# Side-chain substitutions in a minibinder against ribosomal protein S20

The target was protein S20 of the 30S ribosomal subunit from an Acidobacteriota bacterium. Its binding site was a largely helical surface, where a hydrophobic patch lay among acidic and basic side chains.

Target sequence: MSTKATRRIKELYYDTTKSSIEKDLREAIELFKTLQDEPDRESVAIYMDGLSQMRSEWRIEKARVREKAGRASLKEQPARPQKRKRRLRNK

Starting binder, 93 residues: DPGESLDEIARRAAAERDPARRAELLREYLAREIEARSPDVTFVGLLYLAVRRDYDELAEYLDVNRDALLAHFNSERGRQRLDMLYEIVRGAQ

The two are predicted to dock like this:
């Protein structure tokens, strides 16, 4: 059965943004460390790695933006993570 | 010992009571294992230590083999994976 902490970790993965990723991964790590059952920790490991992947993607994007510094054309907001289909979020 | 298998190194490390000598053996083991495996495989193994809550072992592994891991995980993706593992073990020792 999923715990409240496992559901929260999955929510963080799906809802994380460029501005919140550092806070969201920190929260996910703290929640992960509270999980007492190995199956629960195993069930969320991929979401933890997914958060780290989002952090890497956005750091690459930030480096690309900085390399083009001095250009106003880069004021557009970066794309958000694509929806990860888990069937339908509004089931 | 270049003729010694990874299993033999691991057994000697498990039996070694002196922490400094054990760390040396583990560093040798990891350097050979890292060369033989992709960063993805190594990461999955380390993540599994976190799944098992073997935090002392994970923390020691990350500390003893820091330079080898940083060299092997030489992409932004790899660095962020390692940073997450370090964050997981922070304060666990």
């Amino acid at each position: 059965m999923s715990t409240k902490a496992t559901r929260r970790i999955k929510e963080l993965y799906y809802d994380t943004t460029k501005s919140s990723i550092e806070k969201d991964l920190r929260e996910a790590i703290e929640l992960f460390k509270t999980l007492q059952d190995e199956p629960d920790r195993e069930s969320v490991a991929i979401y933890m790695d997914g958060l780290s992947q989002m952090r890497s993607e956005w750091r690459i994007e930030k480096a690309r933006v900085r390399e083009k510094a001095g250009r106003a054309s880069l004021k557009e907001q970066p794309a958000r993570p694509q929806k990860r289909k888990r069937r339908l979020r509004n089931k | 010992d270049p003729g010694e298998s990874l299993d033999e190194i691991a057994r000697r490390a498990a039996a070694e009571r002196d922490p400094a000598r054990r760390a040396e053996l583990l560093r040798e083991y990891l350097a050979r294992e890292i060369e033989a495996r992709s960063p993805d495989v190594t990461f999955v193994g380390l993540l599994y230590l976190a799944v098992r809550r073997d935090y002392d072992e994970l923390a020691e592994y990350l500390d003893v083999n820091r330079d080898a891991l940083l060299a092997h995980f030489n992409s932004e993706r790899g660095r962020q994976r390692l940073d997450m593992l370090y964050e997981i073990v922070r304060g666990a020792q």

All structures and binding effects described here were computed, not measured. Each trial modified the reference, meaning the best design up to that point, and was compared with it.

## Binder helix 3 and the following loop

Trial 1 changed Arg53 to Glu. This loop arginine had hydrogen-bonded to the target's Gln36 and packed against its Arg41, despite their like charges. Predicted affinity fell sharply. The variant could not be placed reliably on the target, so offering an opposite charge to Arg41 apparently did not replace what arginine supplied.

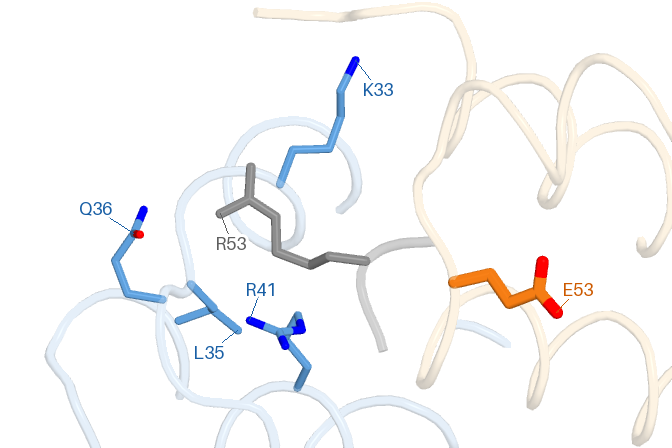
Arg53 to Glu, overlaid on the earlier design's pose near target Gln36 and Arg41, with the old side chain gray, the new one orange and target residues blue. Only one of the repeated predictions is pictured each time, with dashes for its possible hydrogen bonds; some don't hold up in repeat predictions, and the text doesn't count them.

Trial 2 changed the same Arg53 to His. Per the model, binding moved steeply downward. Histidine still lay against the target's Arg41 but made no bond to Gln36, suggesting that arginine's reach mattered.

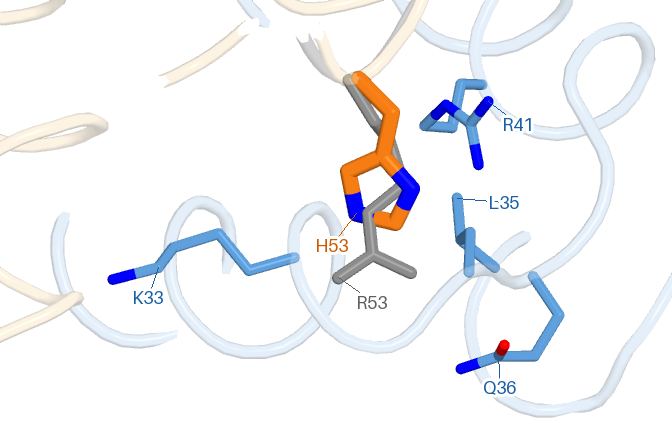
Arg53 to His near target Lys33, Leu35, Gln36 and Arg41.

Trial 3 changed Tyr48, which only grazed the target's Glu38, to Asn. With this substitution, the binder was expected to bind much worse. No dependable pose emerged. So light a contact hardly explained the loss, and the ring may have supported the binder's own fold.

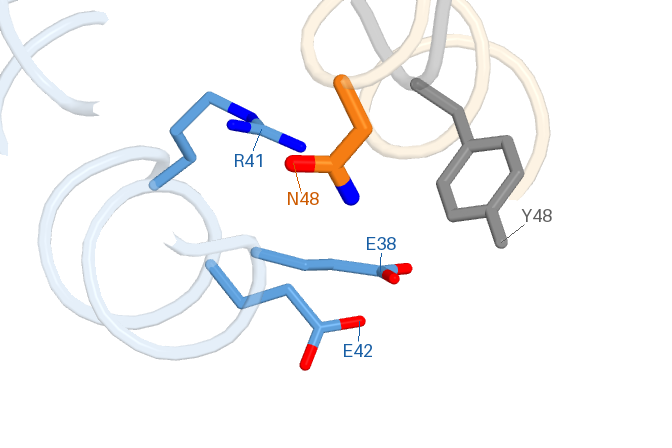
Tyr48 to Asn near target Glu38, Arg41 and Glu42.

## Contacts along binder helices 5 and 3

Trial 4 changed Glu87 to Lys. The glutamate had packed on the target's Ile29 and formed a salt bridge with its Arg55. Modelled engagement of the target waned. Lysine kept the packing but put a positive charge beside Arg55, a likely penalty even though the binder's Asp83 took over the salt bridge.

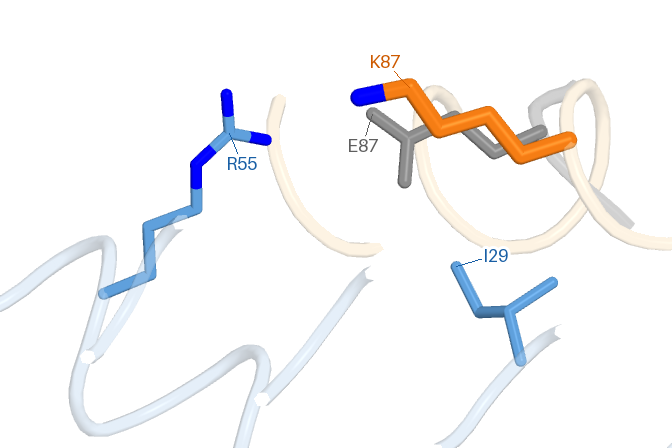
Glu87 to Lys beside target Ile29 and Arg55.

Trial 5 changed Gln80 to His. The glutamine had hydrogen-bonded to the target's Arg55 and rested against Arg55, Ser56 and Arg59. Predicted affinity went down. Histidine retained most of these contacts and added a backbone hydrogen bond to Ser52, but lost Arg59. A rigid ring may have fitted poorly where the helices approached closely.

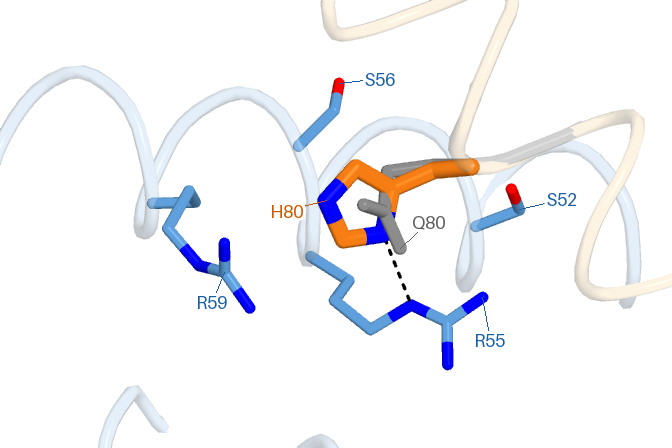
Gln80 to His beside target Ser52, Arg55, Ser56 and Arg59.

Trial 6 changed Leu47, which sat against the target's Ala45, to Tyr. Computed binding dropped far below that of the reference. Tyrosine touched both Ala45 and Phe32, yet the added contact brought no benefit, perhaps because the ring crowded a space suited to leucine.

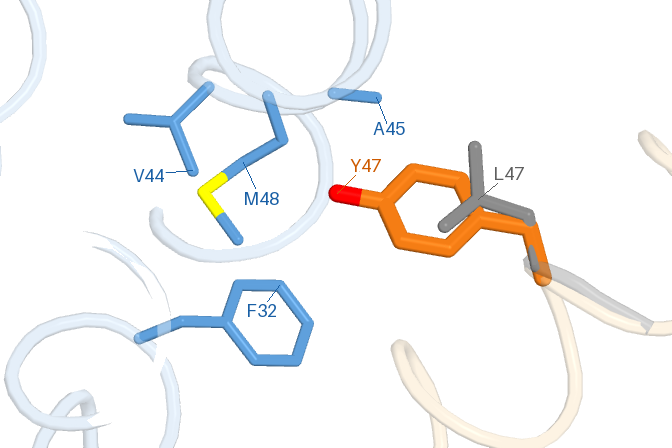
Leu47 to Tyr among target Phe32, Val44, Ala45 and Met48.

Trial 7 changed Gln80 to Gly, removing the side chain that met the target's Arg55, Ser56 and Arg59. The model indicated that this binder would bind better, and it became the reference. Gly80 made backbone hydrogen bonds to Ser52 and Arg55. The binder's Glu76 gained one to target Ser56, and its Asp83 paired with target Arg59, although its Arg77 lost bonds to Asp49 and Ser52. Removing bulk may have let the helices settle together more favorably.

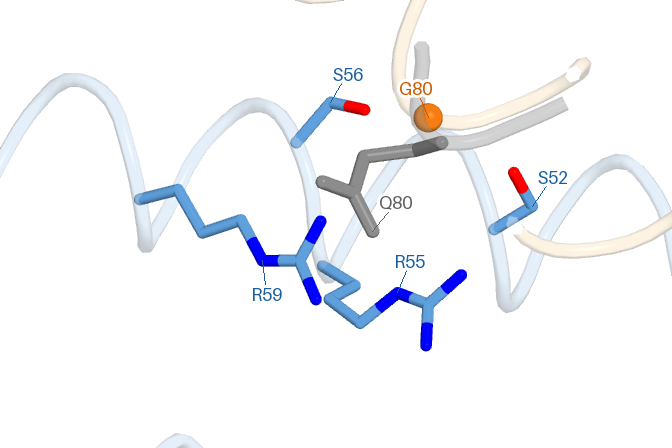
Gln80 to Gly beside target Ser52, Arg55, Ser56 and Arg59.

## The interface margins and the target's Asp49

Trial 8 combined Val64 to Ala with Tyr86 to Ala. Neither original residue had touched the target consistently. Predicted engagement weakened. The alanines made no steady contact either, while the binder's Val51 and Met84 lost packing on target Phe32 and Asp49, respectively. Poorer internal support was plausible, but neither substitution could be singled out.

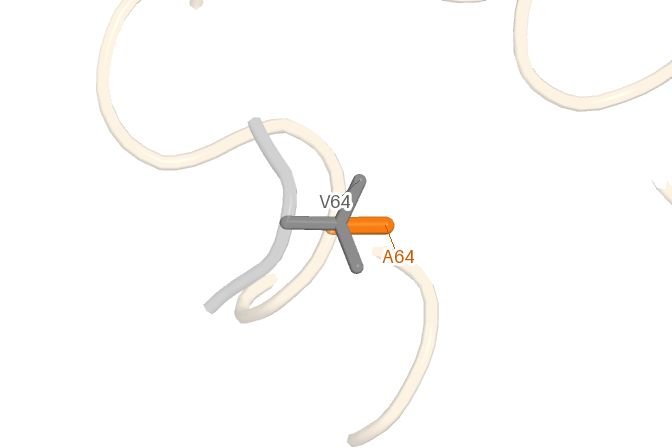
Val64 to Ala, with no target residue close enough to be drawn.

Trial 9 changed Phe43, which lay against the target's Asp49, to Glu. Predicted affinity declined greatly. The model found no convincing arrangement of the complex. Replacing an aromatic surface with a negative charge next to an aspartate probably both removed packing and introduced repulsion.

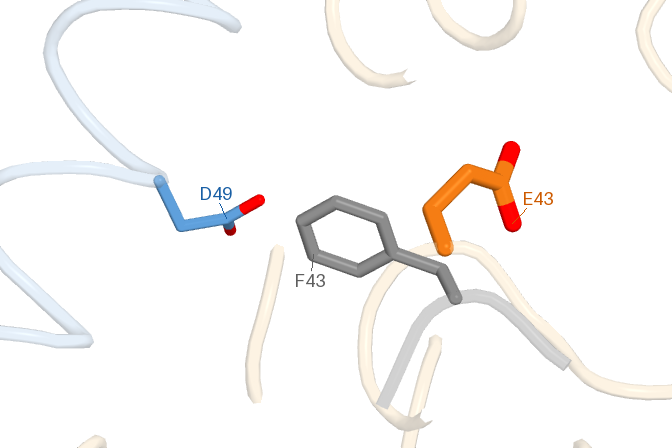
Phe43 to Glu beside target Asp49.

Trial 10 combined Arg37 to His with Asp83 to Ala. Arg37 had no persistent target contact, whereas Asp83 formed a salt bridge with the target's Arg59. Per the model, binding moved upward, and both substitutions entered the reference. His37 stayed off the interface and Ala83 merely brushed Arg55. The binder's Glu76 gained packing on target Ser56 and Arg59, and its Met84 on target Ile29, while a few other contacts lapsed. The salt bridge appeared dispensable, though the gain could not be assigned to either change alone.

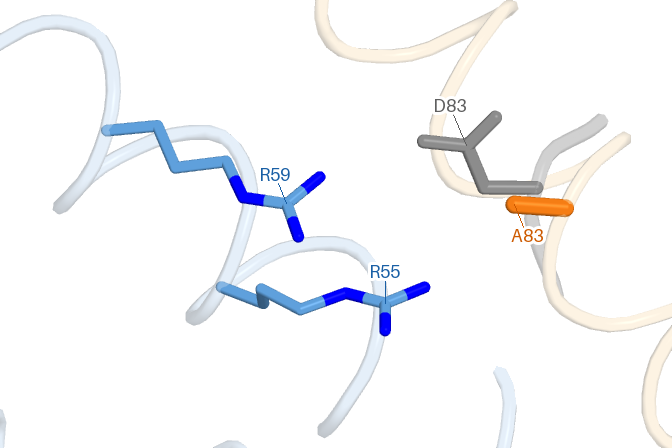
Asp83 to Ala near target Arg55 and Arg59.

Trial 11 changed Arg81 to Gln. The arginine had formed a salt bridge with the target's Asp49 and a backbone hydrogen bond with Ser52. Given glutamine, the binder was expected to bind worse. Gln81 kept only a hydrogen bond to Asp49. Although the binder's Arg77 regained its own salt bridge there, a neutral residue at position 81 seemed a poorer partner for the acid.

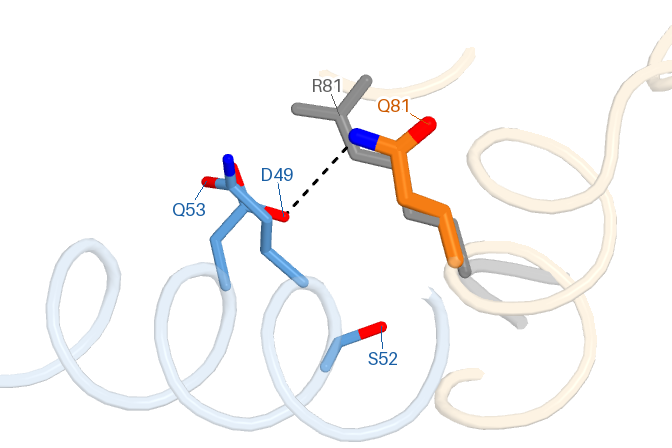
Arg81 to Gln near target Asp49, Ser52 and Gln53.

## Around the target's Phe32 and Arg41, and supporting positions

Trial 12 changed Tyr55, which lightly touched the target's Phe32 and Lys33, to Phe. Modelled engagement persisted essentially unchanged, and the reference was kept. Phenylalanine made no steady target contact, suggesting that the hydroxyl contributed little in this design.

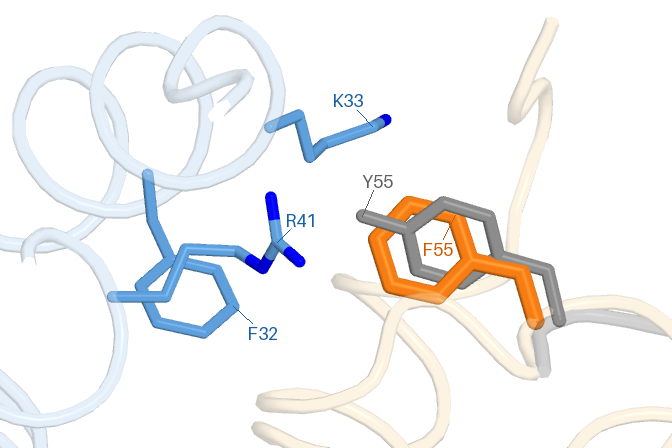
Tyr55 to Phe near target Phe32, Lys33 and Arg41.

Trial 13 changed Leu82, which had no regular target contact, to Val. Predicted affinity fell substantially. Valine also stayed off the interface, but the binder's Arg81 and Gly91 lost backbone hydrogen bonds, and its Pro19 and Arg22 met target residues outside the site. Valine is shorter and less suited to helices, so it may have disturbed the binder's fold or placement.

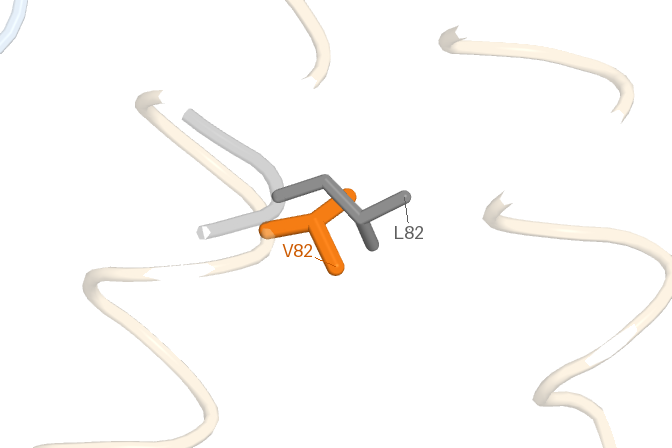
Leu82 to Val, with no target residue close enough to be drawn.

Trial 14 changed Ala50, which packed against the target's Phe32, to Lys. Computed binding moved far downward from the reference. The variant had no reliable bound pose, probably because a long, charged side chain could not occupy a snug hydrophobic contact.

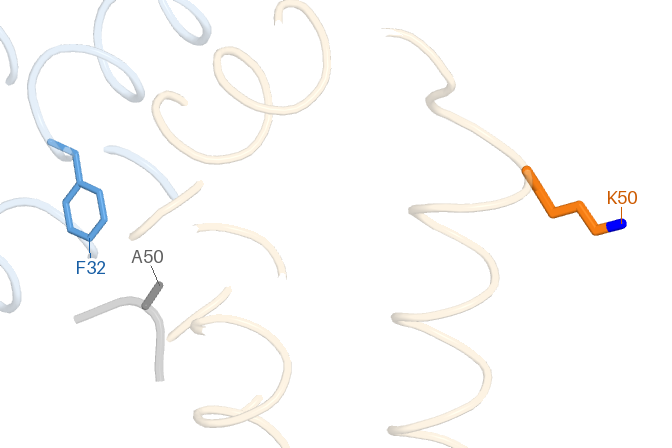
Ala50 to Lys, overlaid on the earlier design's pose beside target Phe32.

Trial 15 changed Arg53, which in this reference lay against the target's Arg41, to Phe. The resulting binder was expected to bind much worse. Phe53 made only a backbone hydrogen bond to Arg41, while the binder's Ala50 lost target Phe32 and its Val51 lost the backbone bond to Arg41. Together with the glutamate and histidine variants, this suggested that arginine's long, flexible side chain helped seat the region.

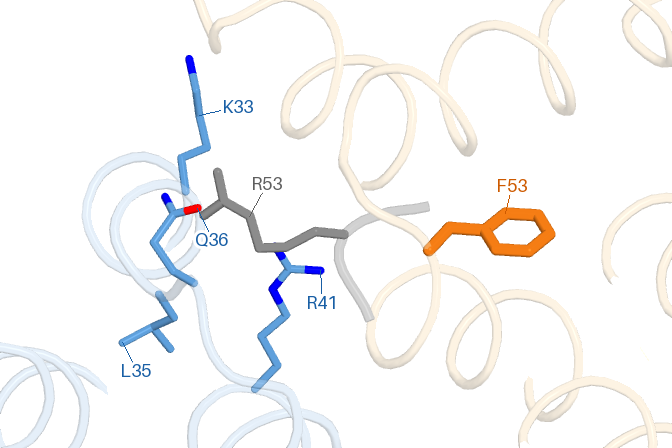
Arg53 to Phe near target Lys33, Leu35, Gln36 and Arg41.

Trial 16 combined Gly45 to Ala with Gly80 to Gln. The binder's Gly45 had no steady target contact, and Gly80 made backbone hydrogen bonds to the target's Ser52 and Arg55. Predicted engagement held about level, so neither change was kept. The new alanine stayed off the interface, while glutamine recovered its contacts with Arg55, Ser56 and Arg59 as several backbone bonds disappeared. Either alanine offset a cost of glutamine, or glycine's advantage depended on the surrounding sequence.

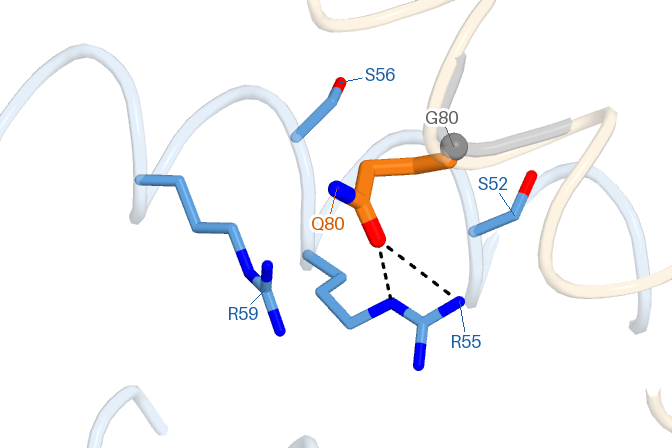
Gly80 to Gln beside target Ser52, Arg55, Ser56 and Arg59.

Trial 17 changed Val51 to Leu. The valine had packed on the target's Arg41 and Glu42, with a backbone hydrogen bond to Arg41. Predicted affinity went down sharply. Leucine held on to Arg41 and reached Phe32 but left Glu42, and the binder's Leu47 and Ala50 lost their packing. The larger side chain probably pushed its neighbors off the target.

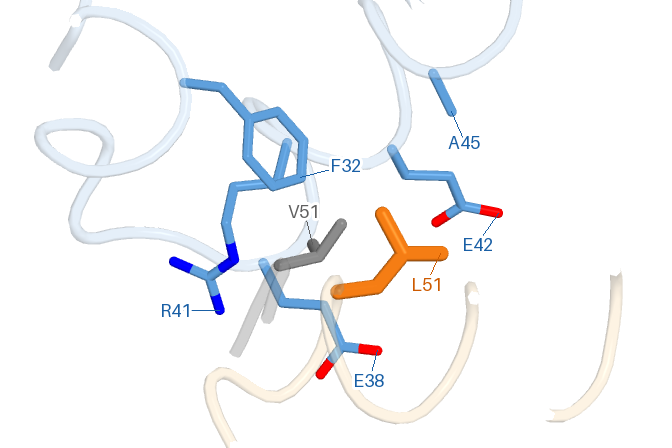
Val51 to Leu among target Phe32, Glu38, Arg41, Glu42 and Ala45.

Trial 18 changed the binder's Val44, which had no consistent target contact, to Lys. Per the model, binding improved, and the variant became the reference. Lysine made no steady contact either, but the binder's Arg77 gained a salt bridge and a hydrogen bond with target Asp49, while its Arg81 lost the backbone bond to Ser52. The effect was apparently indirect, possibly through longer-range attraction to the target's acidic residues.

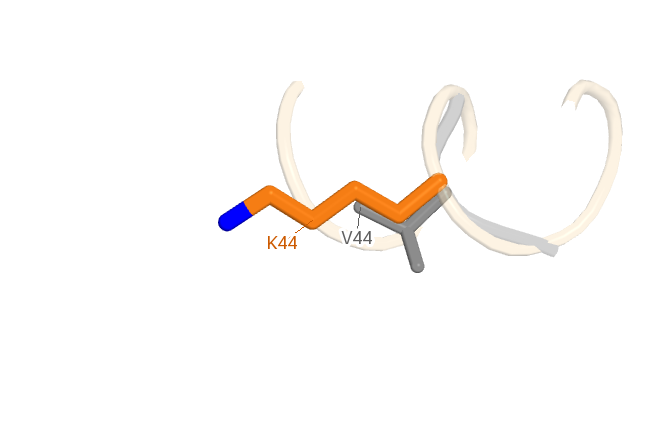
Val44 to Lys, with no target residue close enough to be drawn.

## The assembled interface

The best design came from trial 18 and carried Arg37 to His, Val44 to Lys, Gln80 to Gly and Asp83 to Ala. Its predicted binding was far better than that of the starting binder, and its interface was modelled with confidence.

Final binder: DPGESLDEIARRAAAERDPARRAELLREYLAREIEAHSPDVTFKGLLYLAVRRDYDELAEYLDVNRDALLAHFNSERGRGRLAMLYEIVRGAQ

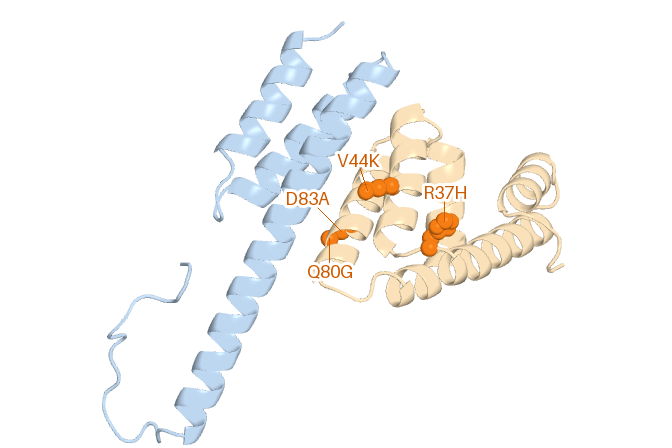
The final complex, with the target pale blue, the binder pale orange and side chains that differ from the start shown as orange spheres.

On binder helix 3, the predictions favored closely fitted hydrophobic residues: Phe43 against target Asp49, Leu47 against Ala45, Ala50 against Phe32, and Val51 against Glu38, Arg41 and Glu42. They also favored keeping Tyr48 near target Glu38 and Arg53 beside target Gln36 and Arg41.

On helix 5, they favored complementary charges, with Arg77 and Arg81 facing target Asp49, Glu87 facing Arg55, and Glu76 facing Arg59. Met84 and Ile88 covered target Ile29, although these two, like Glu76 and Arg77, were never varied. Glycine suited position 80, with glutamine comparable in one paired change.

The predictions argued against extra bulk at binder positions 47, 50 and 51, a ring at 80, an acid at 43, a positive charge at 87, and replacing Arg53. They also discouraged trimming residues such as Leu82 merely because they did not touch the target.